# Mutating a helical minibinder against an HK97 gp10 family phage protein

The site on this HK97 gp10 family phage protein from Burkholderiales posed a problem of mixed chemistry. Aromatic and aliphatic side chains lay among charged and polar ones, across several helices and a stretch of strand. A binder had to cover the nonpolar surface without burying polar groups that lacked a partner.

All structures and changes in binding described here were computed, and none was confirmed by measurement.

Target sequence: MSVFRADLDLRGFHAKTNRAEAVFGRTLDRFVSRGAHEFAREEKLQAPKAFSAMTQSIAVQQNGTADYSVVPTARYAEAVEKGGKPHLAPLLPLYLWLKYTKRVSDEKELRARTYGLRRFIAKHGTKANPFVNRTRIKMQGRVVRLVRDGVAAATQEAFGK

Starting binder sequence: DKKEKALKKYEKKIKKQIKKIAKKEKKLGNIDDIVEEVADAVADGDDGDSALSWIRRLARKVKKKMGSIFDLIRKLGDTIEELLAELAALDAED

The 94-residue minibinder made most of its contacts through its third helix, with others from the first two. Each round mutated the best design so far, called the parent, and was compared with it.

## Round 1: W54E/R60L

The binder carrying W54E/R60L was predicted to match the parent in binding. In helix 3, W54 had lain against target F39, R136, Q140 and V143. Glutamate gave up F39 and V143 but formed a salt bridge with R136 and a hydrogen bond with Q140. Binder L60 rested on target D67, which the arginine had only grazed, and the binder shifted its position. New polar bonds may have offset the lost nonpolar contact, although the two mutations were not separated. The parent was retained.

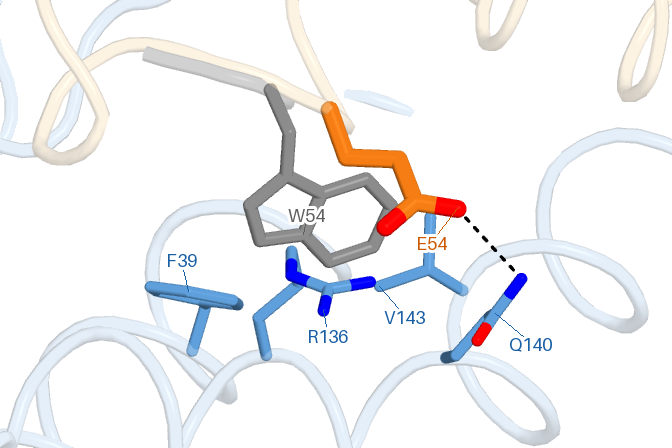
W54E beside target F39, R136, Q140 and V143, with the old side chain in gray, the new one in orange and target residues in blue. Only one of the repeated predictions is pictured each time, with dashes for its possible hydrogen bonds; the text goes by what most predictions agree on, which may be fewer bonds.

## Round 2: G29K/M66T

In silico, G29K/M66T looked like an upgrade. In helix 3, M66 had contacted target F24, whereas the shorter, branched threonine met both F24 and V151. In helix 1, K29 brushed target T155, where glycine had made no lasting contact. Elsewhere, binder I34 and V35 gained contact with target V151 and R148, respectively. A salt bridge formed between binder D49 and target K82, while one between binder D32 and target R148 was lost.

A compact residue at 66 may have let the helices settle closer, and replacing glycine may have steadied helix 1, but neither mutation could be credited alone. Both were carried forward.

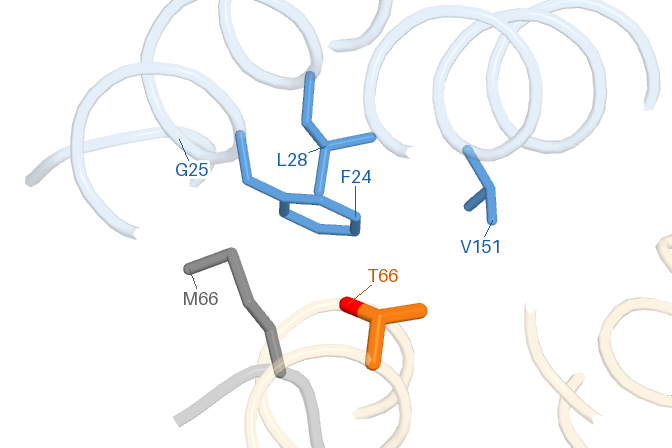
M66T with target F24, G25, L28 and V151.

## Round 3: A51S

With A51S in place, the modelled binder plausibly bound about as well as the parent. A51, in helix 3, had sat against target V132 and N133. Serine made only glancing contact with these and with target E81 and K82. Its hydroxyl gained no hydrogen bond, and the partly polar surroundings seemed to accept either small residue. The mutation was not kept.

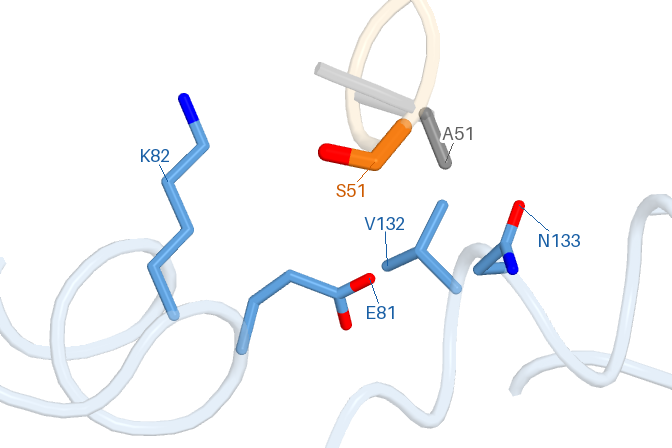
A51S with target E81, K82, V132 and N133.

## Round 4: K63R/L83F

Relative to the parent, K63R/L83F seemed to leave predicted complex formation unaffected. Both positions lay in helix 3. Arginine preserved the hydrogen bond that K63 had made to the backbone of target T65, as suits another long donor. L83 had contacted target F4, while phenylalanine only skimmed target V3. The parent stayed in place.

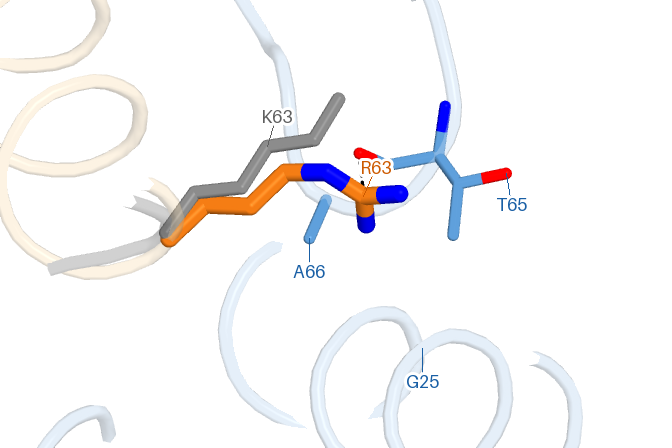
K63R with target G25, T65 and A66.

## Round 5: L52M

L52M amounted to a neutral mutation for predicted binding. Leucine, in helix 3, had touched target P72 and V132. The more flexible methionine kept V132 and exchanged P72 for target A77, E78 and E81. One nonpolar side chain apparently served as well as the other, and L52 was retained.

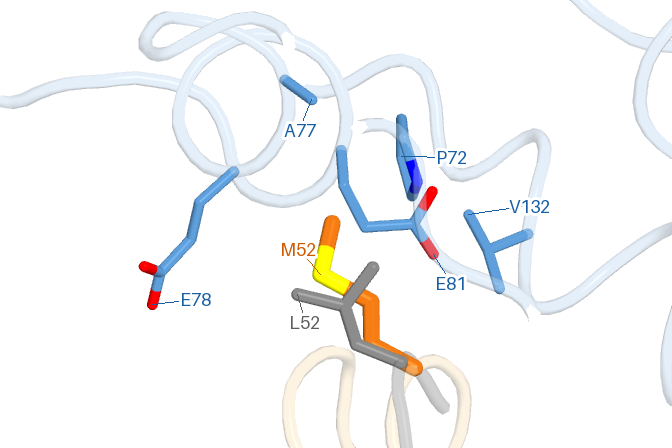
L52M with target P72, A77, E78, E81 and V132.

## Round 6: R56K/K63L

The binder carrying R56K/K63L was predicted to underperform the parent. In helix 3, R56 had contacted target N63 and formed a salt bridge with target D67. Lysine lost both and lay against target S69, although the backbone hydrogen bond to target Y68 survived. Binder L63 touched target A66 and D67, but its side chain could not donate the hydrogen bond to the T65 backbone. The contacts gained by binder I34, V35 and D49 in round 2 also disappeared, while the D32 salt bridge returned.

Losing polar anchors along the target's strand and loop was a likely cause, consistent with the tolerance of R63 in round 4. The share of each mutation remained unknown, and both were discarded.

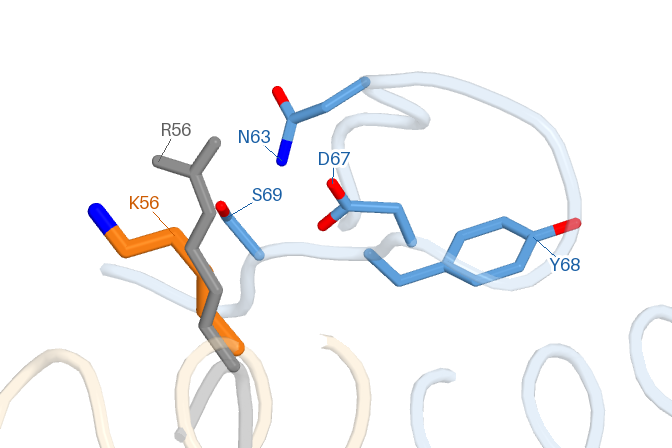
R56K with target N63, D67, Y68 and S69.

## Round 7: V62I

Computationally, V62I looked like a wash. Valine and isoleucine at this helix 3 position both rested on target V147, so the extra carbon reached no new partner. The salt bridge from binder D32 to target R148 reappeared without evident benefit. The parent was unchanged.

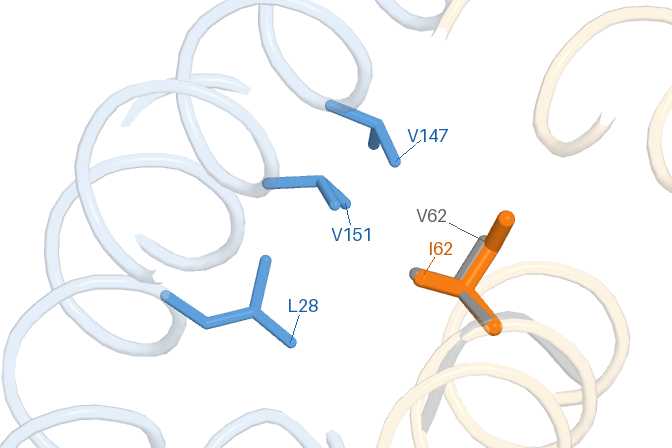
V62I with target L28, V147 and V151.

## Round 8: K75D

With K75D in place, the binder was expected to bind much as before. Neither side chain at this helix 3 position held a steady contact with the target, which probably explains why reversing the charge mattered little. Binder D49 lost its salt bridge to target K82 at no apparent cost. K75 was retained.

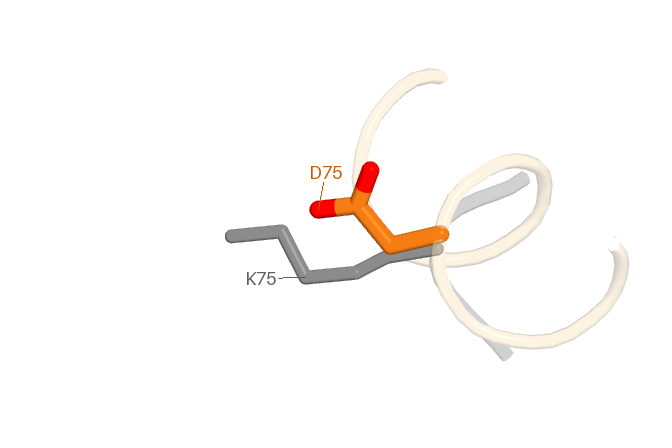
K75D, with no target residue near enough to be drawn.

## Round 9: T66S

T66S seemed to leave modelled complex formation where it stood in the parent. Serine contacted target F24 and V151, just as threonine had. The threonine methyl group and its branching therefore appeared dispensable, and any benefit at this position more likely came from small size. T66 stayed.

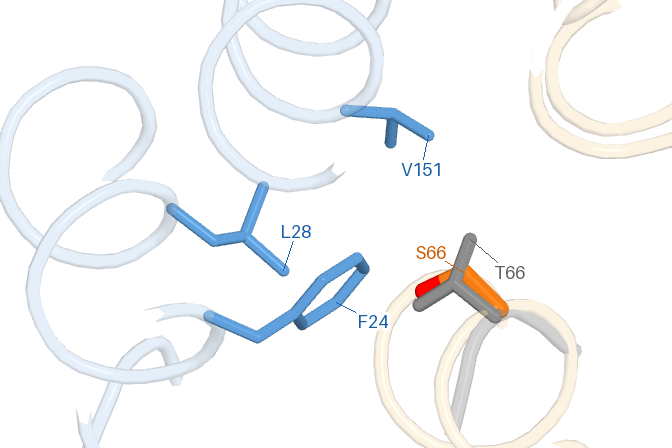
T66S with target F24, L28 and V151.

## Round 10: F70W

F70W was a neutral change in the predictions. F70, in helix 3, had lain against target A20, E21, F24 and F159. Tryptophan kept those partners and also reached target A158. This largely nonpolar patch seemed to have room for a bigger ring without rewarding it, and the mutation was not adopted.

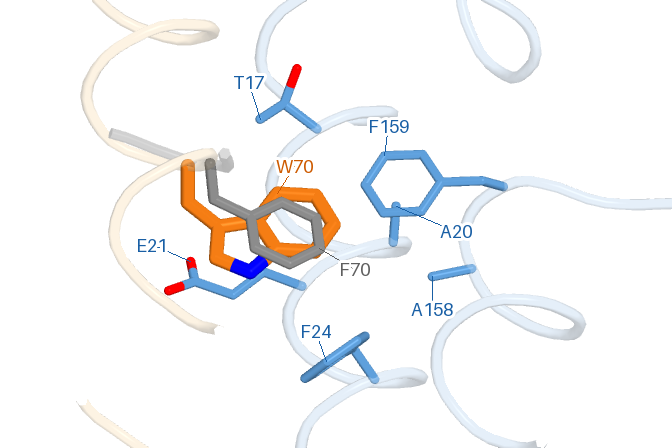
F70W with target T17, A20, E21, F24, A158 and F159.

## Round 11: F70K

The binder carrying F70K was predicted to fall far short of the parent. No reliable bound arrangement emerged, so the contacts of lysine could not be described. The mutation removed a ring from between target F24 and F159 and put a flexible, charged chain in its place. Together with the tolerance of tryptophan, this suggested that the patch needed a large nonpolar surface. F70 was kept.

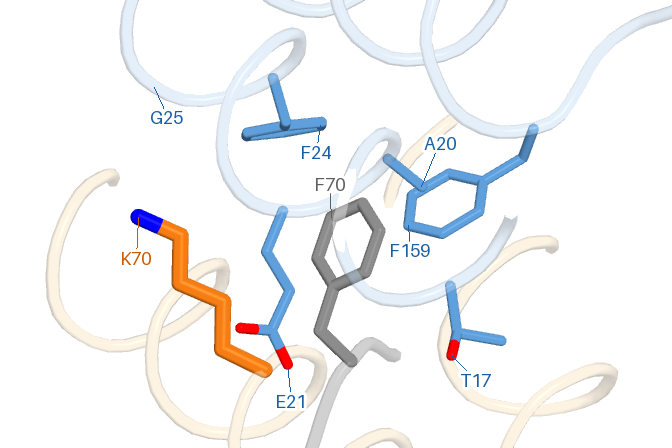
F70K with target T17, A20, E21, F24, G25 and F159.

## Round 12: I55F

In the calculations, I55F looked like an improvement. In the parent, this helix 3 isoleucine had contacted only target F39. Phenylalanine kept F39 and extended to target V32, G35, A36, Y68, V70 and V143, which line a hydrophobic pocket between helices and strand. Nearby, binder R56 gained contact with target Y68. The ring probably filled space that isoleucine had left empty, helped by the absence of a side chain on target G35. I55F joined G29K/M66T in the parent.

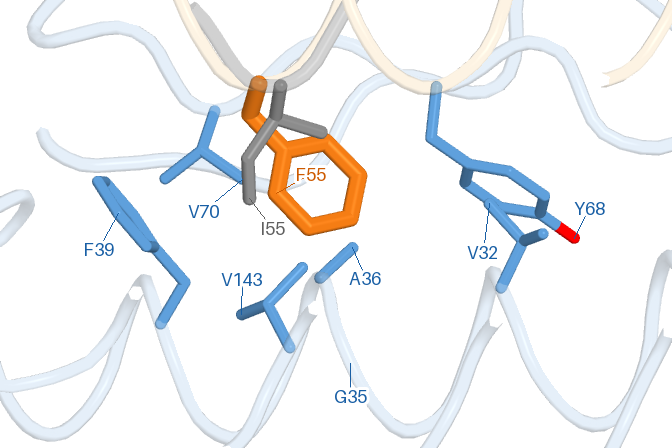
I55F with target V32, G35, A36, F39, Y68, V70 and V143.

## Round 13: I31P

With I31P in place, the modelled binder plausibly bound better than the parent. Proline, at the start of helix 2, touched the same target residues as isoleucine had: R148, V151 and A152. The gains lay in helix 1, where binder E25 reached target F159, and binder L28 both contacted target T155 and formed a backbone hydrogen bond to it. Proline is well tolerated in the first turn of a helix, and its rigidity may have set the junction so that helix 1 lay against the target. The mutation was carried forward.

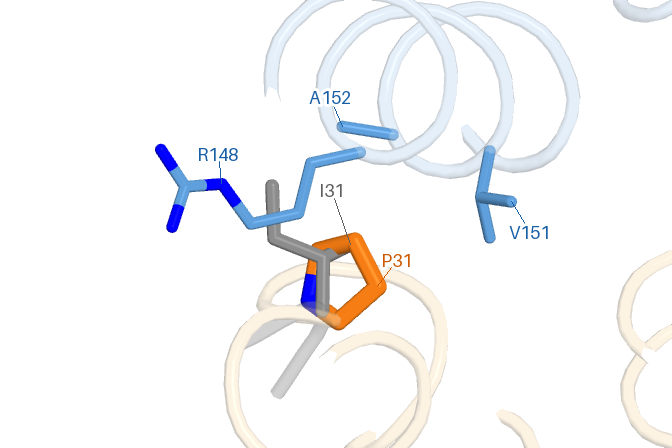
I31P with target R148, V151 and A152.

## Round 14: I69W/F70Y

Relative to the parent, I69W/F70Y was predicted to strongly disfavor complex formation. In helix 3, W69 contacted target F159, as isoleucine had. Binder Y70 kept target A20, E21 and F24 and added a hydrogen bond to the A20 backbone, but it lost F159, as did binder I73.

Ring size at 70 seemed an insufficient explanation, given round 10. The hydroxyl may have drawn the ring out of place, or the bulky W69 may have crowded its neighbors away from F159. The pair did not distinguish these possibilities, and both mutations were dropped.

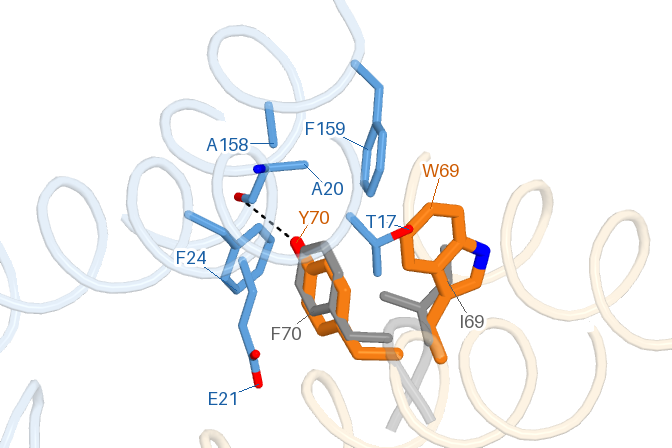
I69W/F70Y with target T17, A20, E21, F24, A158 and F159.

## Round 15: A51S

A51S, now in a parent that included I55F and I31P, was again neutral for predicted binding. Alanine had rested on target V132 and N133, whereas serine only grazed those residues and target E81. As in round 3, the hydroxyl found no partner, and A51 was retained.

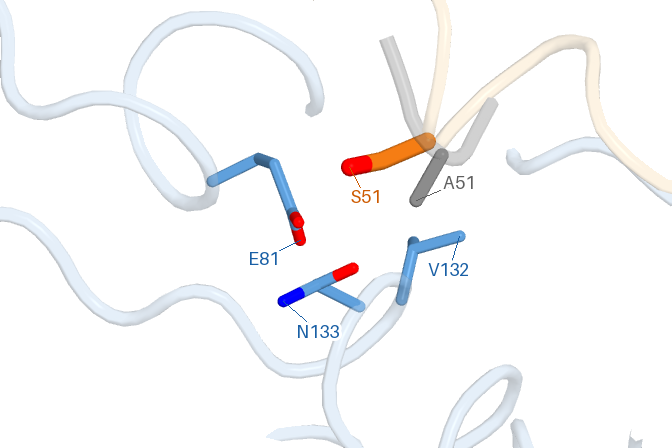
A51S with target E81, V132 and N133.

## The resulting design

The best design was the one from round 13, carrying G29K/I31P/I55F/M66T. It was predicted to bind far better than the starting binder, and its interface was modelled with confidence.

Final binder sequence: DKKEKALKKYEKKIKKQIKKIAKKEKKLKNPDDIVEEVADAVADGDDGDSALSWFRRLARKVKKKTGSIFDLIRKLGDTIEELLAELAALDAED

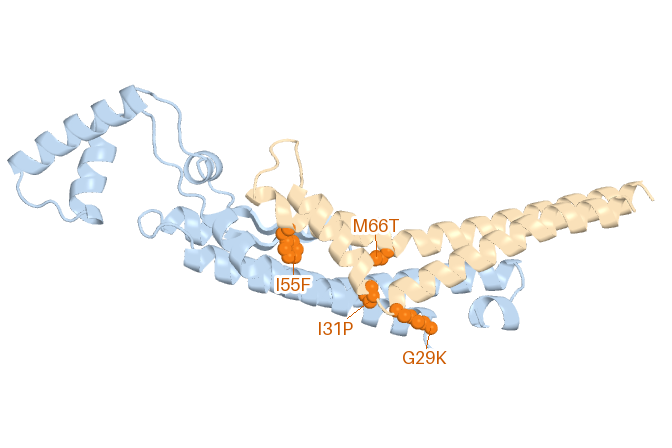
The whole final complex, with the target in pale blue, the binder in pale orange and side chains that differ from the start as orange spheres.

## What the target wanted from a binder

The predictions favored two aromatic anchors on helix 3: F55 in the pocket around target F39, Y68 and V70, and phenylalanine or tryptophan at 70 against target F24 and F159. Between them, a small threonine or serine at 66 suited target F24 and V151, although the gain from T66 was seen only together with K29. Proline was favored at 31, apparently for its effect on the backbone.

Along the target's strand and loop, the better models kept binder R56 paired with target D67 and a lysine or arginine at 63 bonded to the backbone of target T65. Binder positions 51, 52, 62 and 83 tolerated the substitutions tried, as did 75 and the 54/60 pair.

The predictions argued against lysine at 70, against I69W/F70Y near target F159, and against removing the polar contacts at 56 and 63 together. An added hydrogen bond or salt bridge did not reliably signal better predicted binding, and the clearest single-mutation gains came with a filled nonpolar pocket and a better-seated helix.